# Reading a minibinder's interface with ThiS

The surface this binder covers is a largely hydrophobic face of a β-sheet, together with its bordering loops and the C-terminal tail. It belongs to the thiamine biosynthesis protein ThiS from a Gammaproteobacteria bacterium. The binder is a helical miniprotein of 78 residues. All structures and binding outcomes here are computed, not measured.

Target sequence: MVLVEFTPNLEKHLACPTQEVEGSSVREVLQACCEQNPELRSYILDDQNRIRKHIAVFVDGVIITDKIQQSDKVKDKSVVYVAQALSGG

Starting binder: PSEDELFRQVDAALAELVLYPFGKRIHLSKKTAVGFLNVVLDELKNRGVSDKVIKSLYKRGVAAIDRHLKRMEELANQ

Predicted starting complex, target first:
């Protein structure tokens, strides 16, 4: 299982509790989160399923390098942290 | 918004990133925190913030990252 945590700034606008999901890549993990919480999808992904520019994703404290294919690997018991860079403008 | 208002938004996002995971023992490198700062600044640039202000916010943001990381390290070493 992979633990997925969201910043409190995201929680101001969306109920996004910490989730545990299966997956071996960032893409699989994020898709699983969006299946459990469909409202999350529009906040973190665009209509081409790319991670939005204002969203940062971290795996075990390291920012991912591939927002398009999201191929970064995750391990059992990894922590994925999803952060919104800005809440408003 | 003024540069100081923009910096407050940047600083809040950096503090949230660096300090919030503290109790969960997720350690972020300075390189990773700067990477996040660049994500924040790219969004501000997309919203029309001038390059001059972006450069100022970067310098201030790196200094803020240093302060937040130092505080986290001090708490971890108690």
């Amino acid at each position: 299982m992979v633990l997925v945590e969201f910043t409190p700034n995201l929680e101001k606008h969306l109920a996004c509790p910490t989730q545990e999901v299966e997956g071996s890549s960032v893409r699989e993990v994020l898709q699983a989160c969006c299946e459990q919480n469909p409202e999350l999808r529009s906040y973190i992904l665009d209509d081409q399923n790319r991670i939005r520019k204002h969203i940062a994703v971290f795996v075990d404290g390291v920012i991912i390098t591939d927002k398009i294919q999201q191929s970064d690997k995750v391990k059992d018991k990894s922590v994925v942290y999803v952060a919104q860079a800005l809440s408003g403008g | 918004p003024s540069e100081d208002e923009l910096f407050r938004q940047v600083d809040a996002a950096l503090a949230e990133l660096v300090l919030y995971p503290f109790g969960k023992r997720i350690h972020l490198s300075k390189k990773t925190a700067v990477g996040f700062l660049n994500v924040v600044l790219d969004e501000l640039k997309n919203r029309g913030v001038s390059d001059k202000v972006i450069k100022s916010l970067y310098k201030r943001g790196v200094a803020a990252i240093d302060r937040h990381l130092k505080r986290m390290e001090e708490l971890a070493n108690q």

At the outset, the binder's helix 1 lays L17 against the target's F58 and Y81. Helix 2 sets F36 among the target's A56, F58, A83 and A85, then runs alongside the tail at L86. Every edit is made in the binder, and each mutant is built from the best design so far and compared with it.

## Along helix 2

How does V40L rate as a change to binding?

Prediction: Neutral, most likely. Leucine touches the target's A85 and L86, just as valine does. The extra carbon finds no new partner, and the starting design stays.

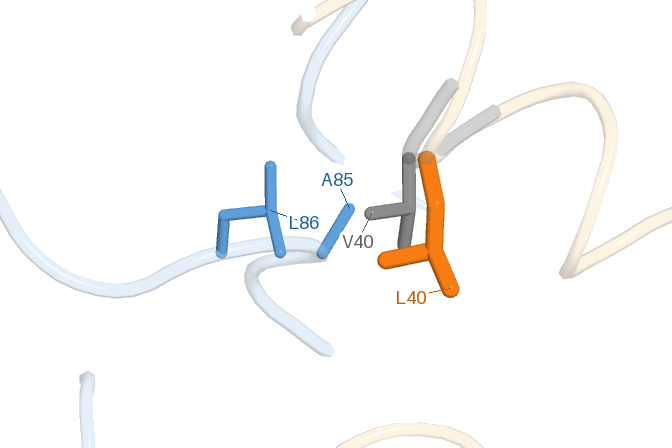
V40L beside the target's A85 and L86, with the old side chain gray, the new one orange and target residues blue. In every panel, a dashed line is a polar contact in that particular model; a bond that most other predictions lack is treated as absent in the text.

Up, down or flat: what does V39A do to binding?

Prediction: Down, and the mutant has no reliably modelled pose. Valine only grazes the target's K53, H54, K67 and A85, so its contacts do not explain the loss. Its bulk may help seat helix 2, and it is kept.

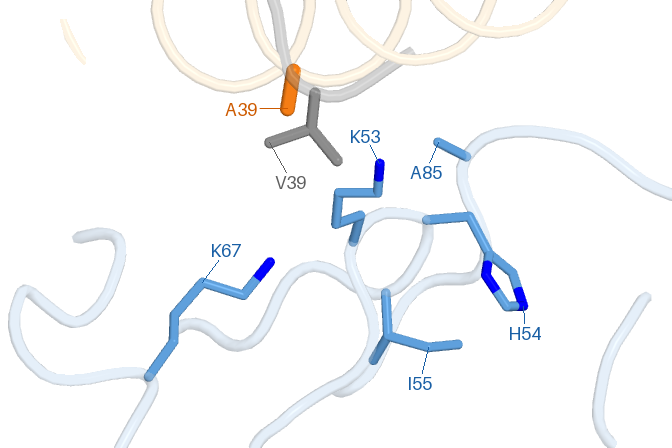
V39A with the target's K53, H54, I55, K67 and A85.

In which direction does T32E shift affinity?

Prediction: Neither; affinity is likely unchanged. Threonine rests on the target's F58, whereas glutamate lies against V62 and hydrogen-bonds to the backbone of I63. The binder's L28 takes up contact with F58. This looks like an even trade, and it is not adopted.

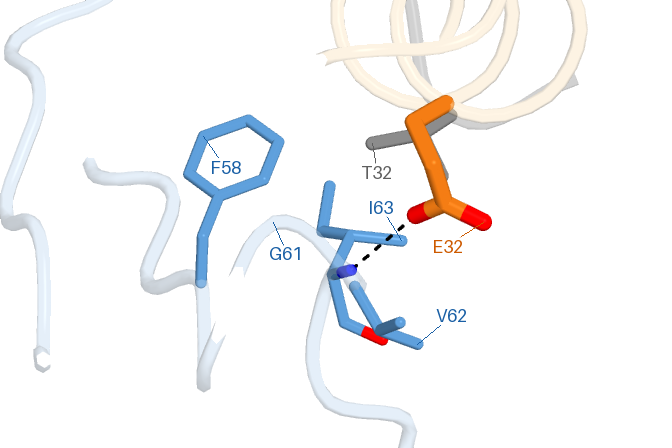
T32E with the target's F58, G61, V62 and I63.

Does V39T together with N46R raise binding?

Prediction: It doesn't; it is expected to lower it. The modelled pose becomes too uncertain to assign new contacts. Both original residues touch the target only lightly, N46 at the target's K53. Threonine puts a hydroxyl in place of a valine methyl, and a second setback involving position 39 casts suspicion there, without isolating it. Both edits are dropped.

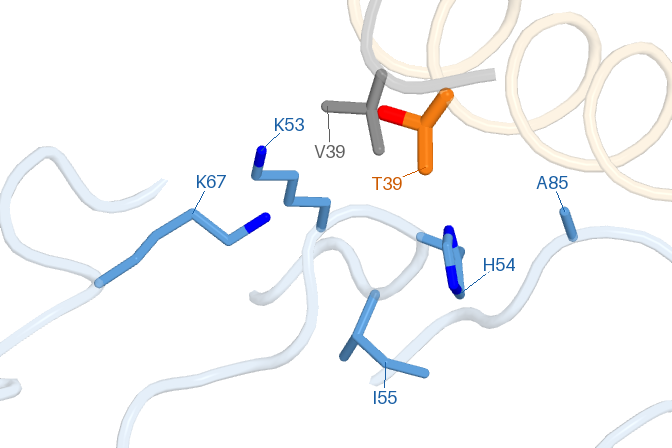
V39T with the target's K53, H54, I55, K67 and A85.

## The rim and center of the patch

How would you rate K24H for binding?

Prediction: Probably neutral. Lysine only brushes the target's E5, and histidine makes no lasting contact. There seems to be little to lose here in this design, which stays as it is.

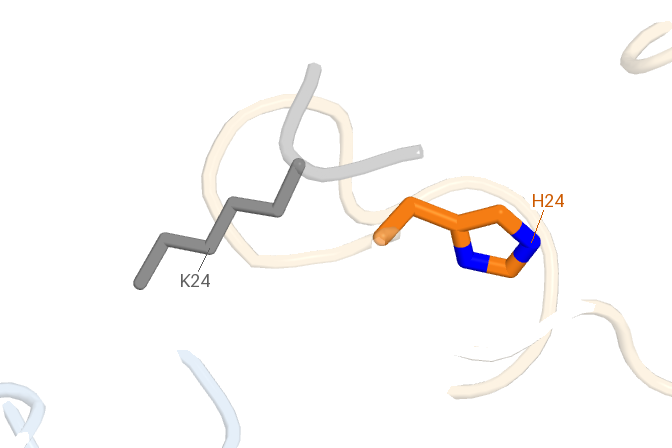
K24H, with the old binder laid onto the new pose and no target residue close enough to draw.

Is binding up, down or flat with K24R and R67K?

Prediction: Flat. Both edits conserve positive charge. Arginine at 24 makes no steady contact with the target, nor does either residue at 67, in helix 3. The binder's E16 leaves the target's T7 at no evident cost. Neither edit is kept.

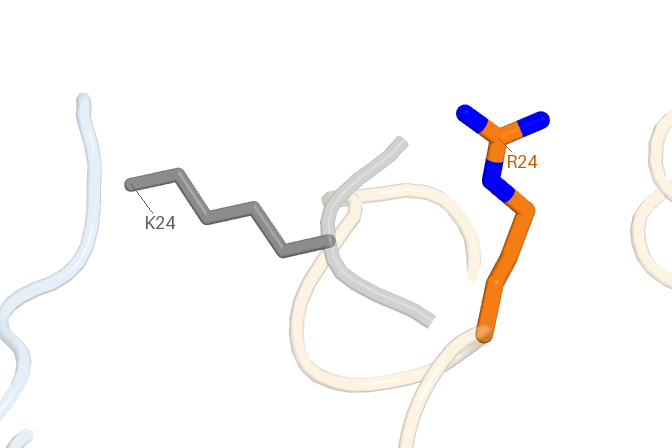
K24R, with the old binder laid onto the new pose and no target residue near enough to show.

Which way do Y20V and R47M move affinity?

Prediction: Neither way; affinity likely holds. Tyrosine spans the target's P8 and Y81, while the shorter valine reaches only P8. Methionine gives up arginine's contact with the target's L86. These contacts appear dispensable at this stage, but the mutant offers no gain and is set aside.

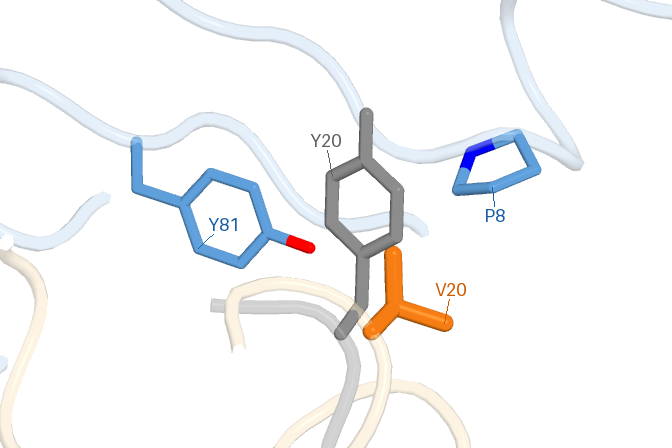
Y20V with the target's P8 and Y81.

Does the pair F36D and V39L strengthen binding?

Prediction: No; modelled binding weakens, and no dependable pose emerges. F36 normally covers the target's A56, F58, A83 and A85. Aspartate would put a charge on that nonpolar floor with little to compensate for lost water. That is a plausible cause, but position 39 changes too, so the blame cannot be assigned. Both edits are discarded.

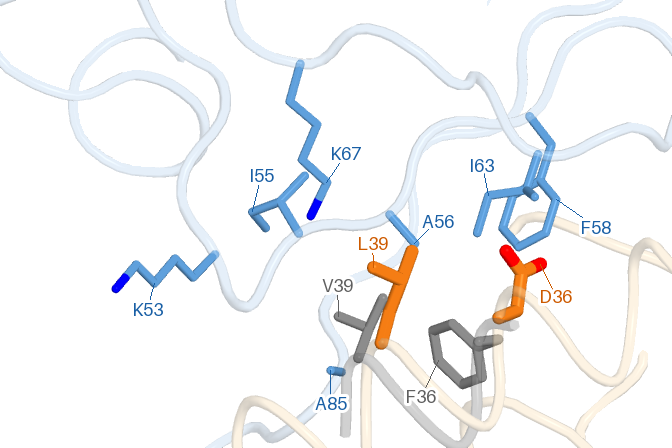
F36D and V39L laid onto the earlier design's pose, with the target's K53, I55, A56, F58, I63, K67 and A85.

How do A13R and Y20E rate as a change to binding?

Prediction: Most likely neutral. Arginine lies against the target's A85, which alanine hardly reaches. Glutamate loses tyrosine's contact with the target's Y81 and only skims P8. A gain may offset a loss, or neither may matter much. The starting design remains the best design so far.

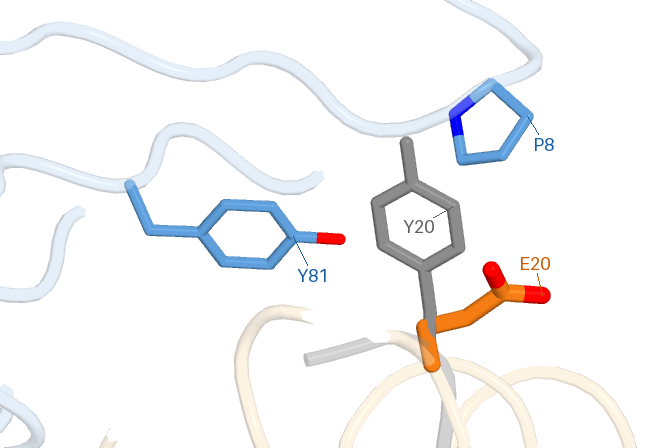
Y20E with the target's P8 and Y81.

## The target's exposed backbone

Up, down or flat: where does binding go with A13Q and N46R?

Prediction: Up. In place of alanine's faint touch, glutamine hydrogen-bonds to the backbone of the target's Q84 and L86 and rests against A85 and L86. Its amide can both donate and accept hydrogen bonds, which suits an exposed stretch of main chain. R46 settles against the target's K53, while the binder's E16 loses its contact with T7 and its hydrogen bond to the N9 backbone.

Neither edit is tested alone, so they share the credit, and both are carried forward. N46R also accompanied V39T, which makes the threonine the likelier cause of that earlier setback.

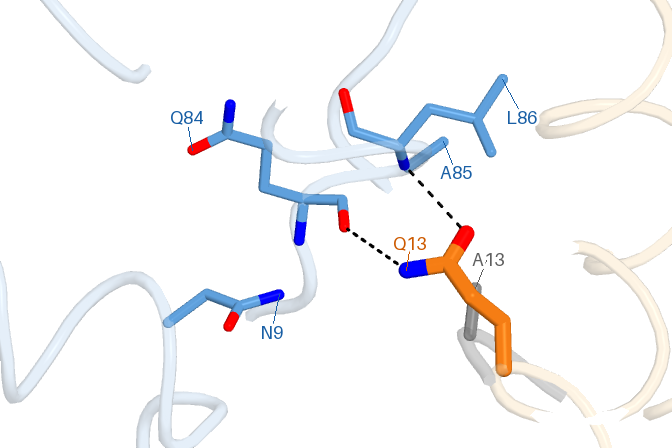
A13Q with the target's N9, Q84, A85 and L86.

In which direction do T32N and V40I shift affinity?

Prediction: Upward; affinity likely rises. In the best design so far, T32 touches the target's F58, V62 and I63 and hydrogen-bonds to the G61 backbone. Asparagine bonds to the backbone of both G61 and I63 and lies against G61 and V62. Isoleucine keeps valine's partners, the target's A85 and L86. Elsewhere, the binder's L28 gains the target's F58, while Q13 stops packing against L86 and Y20 leaves P8.

The amide may fit this loop well, though glutamate also reached the I63 backbone without a gain. A snugger fit at 40 could contribute instead or as well. Both edits are kept.

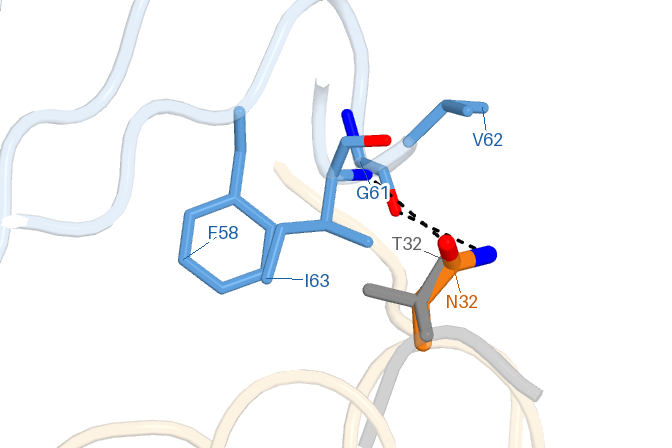
T32N with the target's F58, G61, V62 and I63.

## The sheet face and adjoining tail

Does P21F raise binding?

Prediction: It does, and the computed gain is large. Proline scarcely touches the target's E5, whereas phenylalanine lies against F58, G61 and Y81. The ring probably covers nonpolar surface beside the two target aromatics, and removing proline may also relax helix 1.

The wider interface adjusts. The binder's Y20 meets the target's E5, V39 meets A56, and R47 hydrogen-bonds to the S87 backbone. The binder's L28 leaves the target's F58 and G61, and N32 loses its bond to G61. As the only edit, P21F earns the credit, and this mutant becomes the best design so far.

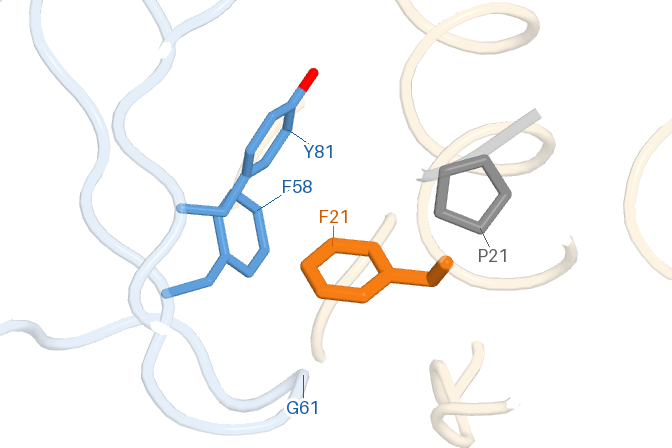
P21F with the target's F58, G61 and Y81, the old binder laid onto the new pose.

How would you rate L17F combined with I40V?

Prediction: Harmful, most likely. Position 17 still touches the target's F58 and Y81, position 40 still touches A85 and L86, and the binder's Q13 even regains packing against L86. The contacts therefore do not explain the drop. Another ring may crowd the space near the binder's F21, or valine may fill its site less well. Neither edit is kept.

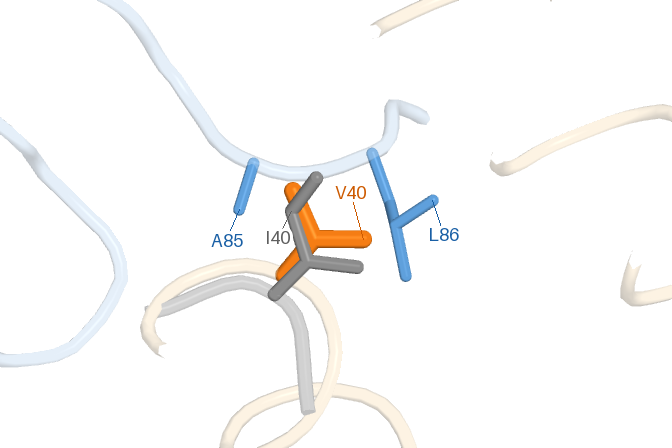
I40V with the target's A85 and L86.

Is binding up, down or flat with I40Y?

Prediction: Flat. Tyrosine keeps isoleucine's contacts with the target's A85 and L86, suggesting that there is room for a ring beside the tail. The binder's Q13 loses contact with the target's A85, and R47 loses its bond to S87, without a clear penalty. Isoleucine stays.

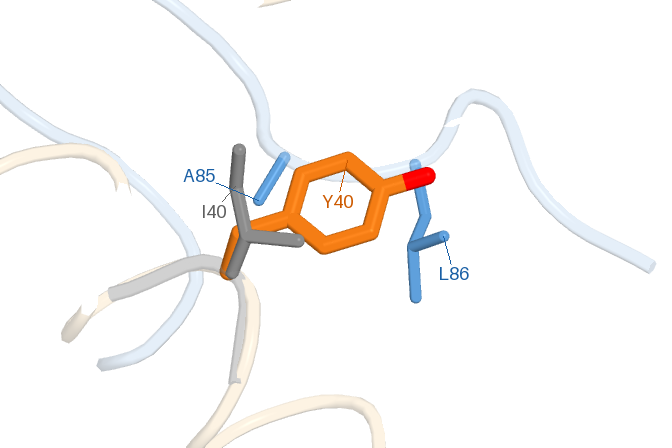
I40Y with the target's A85 and L86.

Which way do L17M and Y20V move affinity?

Prediction: Downward; affinity likely drops. Methionine keeps the target's F58 but loses Y81. Valine still touches Y81 but gives up tyrosine's packing and hydrogen bond with the target's E5, which the binder's K24 now lies against. Y20V was tolerated in an earlier pair, before tyrosine had this bond, so either edit could be responsible here. Both are dropped.

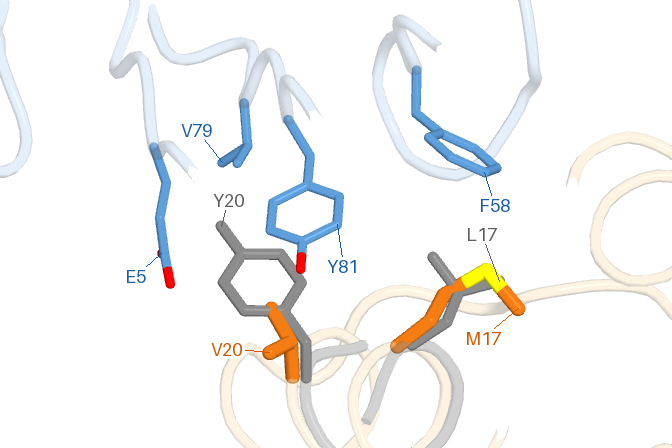
Y20V and L17M with the target's E5, F58, V79 and Y81.

Does L17I improve binding?

Prediction: It doesn't; modelled binding is flat. Isoleucine matches leucine in size and touches the same target residues, F58 and Y81. The site seems to accept either branching pattern, and leucine is retained.

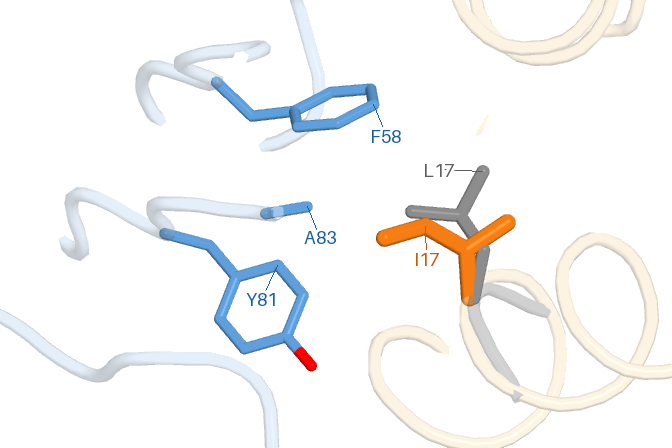
L17I with the target's F58, Y81 and A83.

How do F21Y and F36M rate as a change to binding?

Prediction: Neutral, most likely. Tyrosine preserves the ring's contacts with the target's F58, G61 and Y81. Methionine keeps phenylalanine's partners, the target's A56, F58 and A83, and adds A85, while the binder's N32 gains contact with G61. Both edits appear to preserve the nonpolar cover, but neither is adopted.

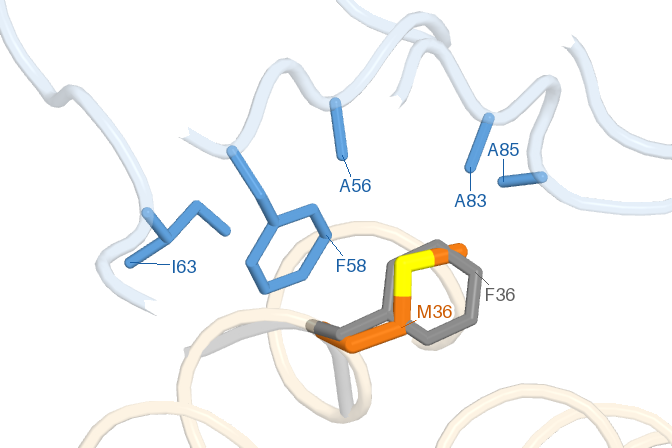
F36M with the target's A56, F58, I63, A83 and A85.

## What this surface asks of a binder

The best design overall carries A13Q, P21F, T32N, V40I and N46R. It is predicted to bind far better than the starting design, with a confidently modelled interface.

Final binder: PSEDELFRQVDAQLAELVLYFFGKRIHLSKKNAVGFLNVILDELKRRGVSDKVIKSLYKRGVAAIDRHLKRMEELANQ

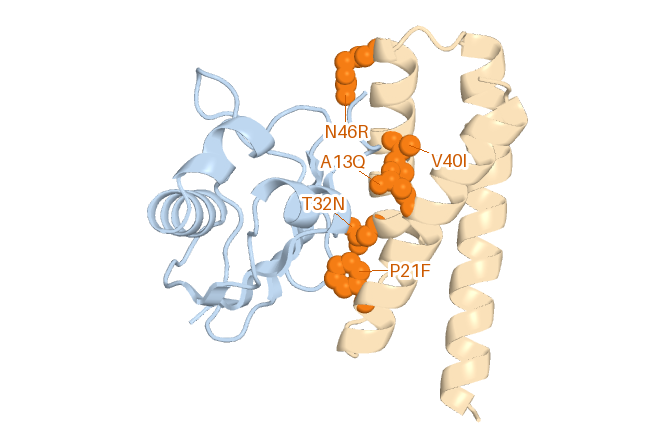
The whole final complex, with the target pale blue, the binder pale orange and side chains that differ from the start as orange spheres.

Above all, the predictions favor nonpolar cover around the target's F58 and Y81. That means an aromatic ring at binder position 21, leucine or isoleucine at 17, and a large hydrophobe such as phenylalanine or methionine at 36. Along the target's A85 and L86, they favor isoleucine at binder position 40, with tyrosine tolerated and L44 alongside.

At the edges, the favored design uses amides to reach the target's backbone, Q13 to Q84 and L86 and N32 to I63, although each arrived with a second edit. The binder's R46 rests on the target's K53, and R47 bonds to the S87 backbone. The binder's Y20 and K24 meet the target's E5 with a hydrogen bond and a salt bridge, respectively.

The predictions argue against replacing the binder's V39, which ends up against the target's H54 and A56, since every mutant that changes it loses a reliable pose. They also counsel caution with a charge at binder position 36 and with phenylalanine or methionine at 17, though that evidence comes only from paired edits.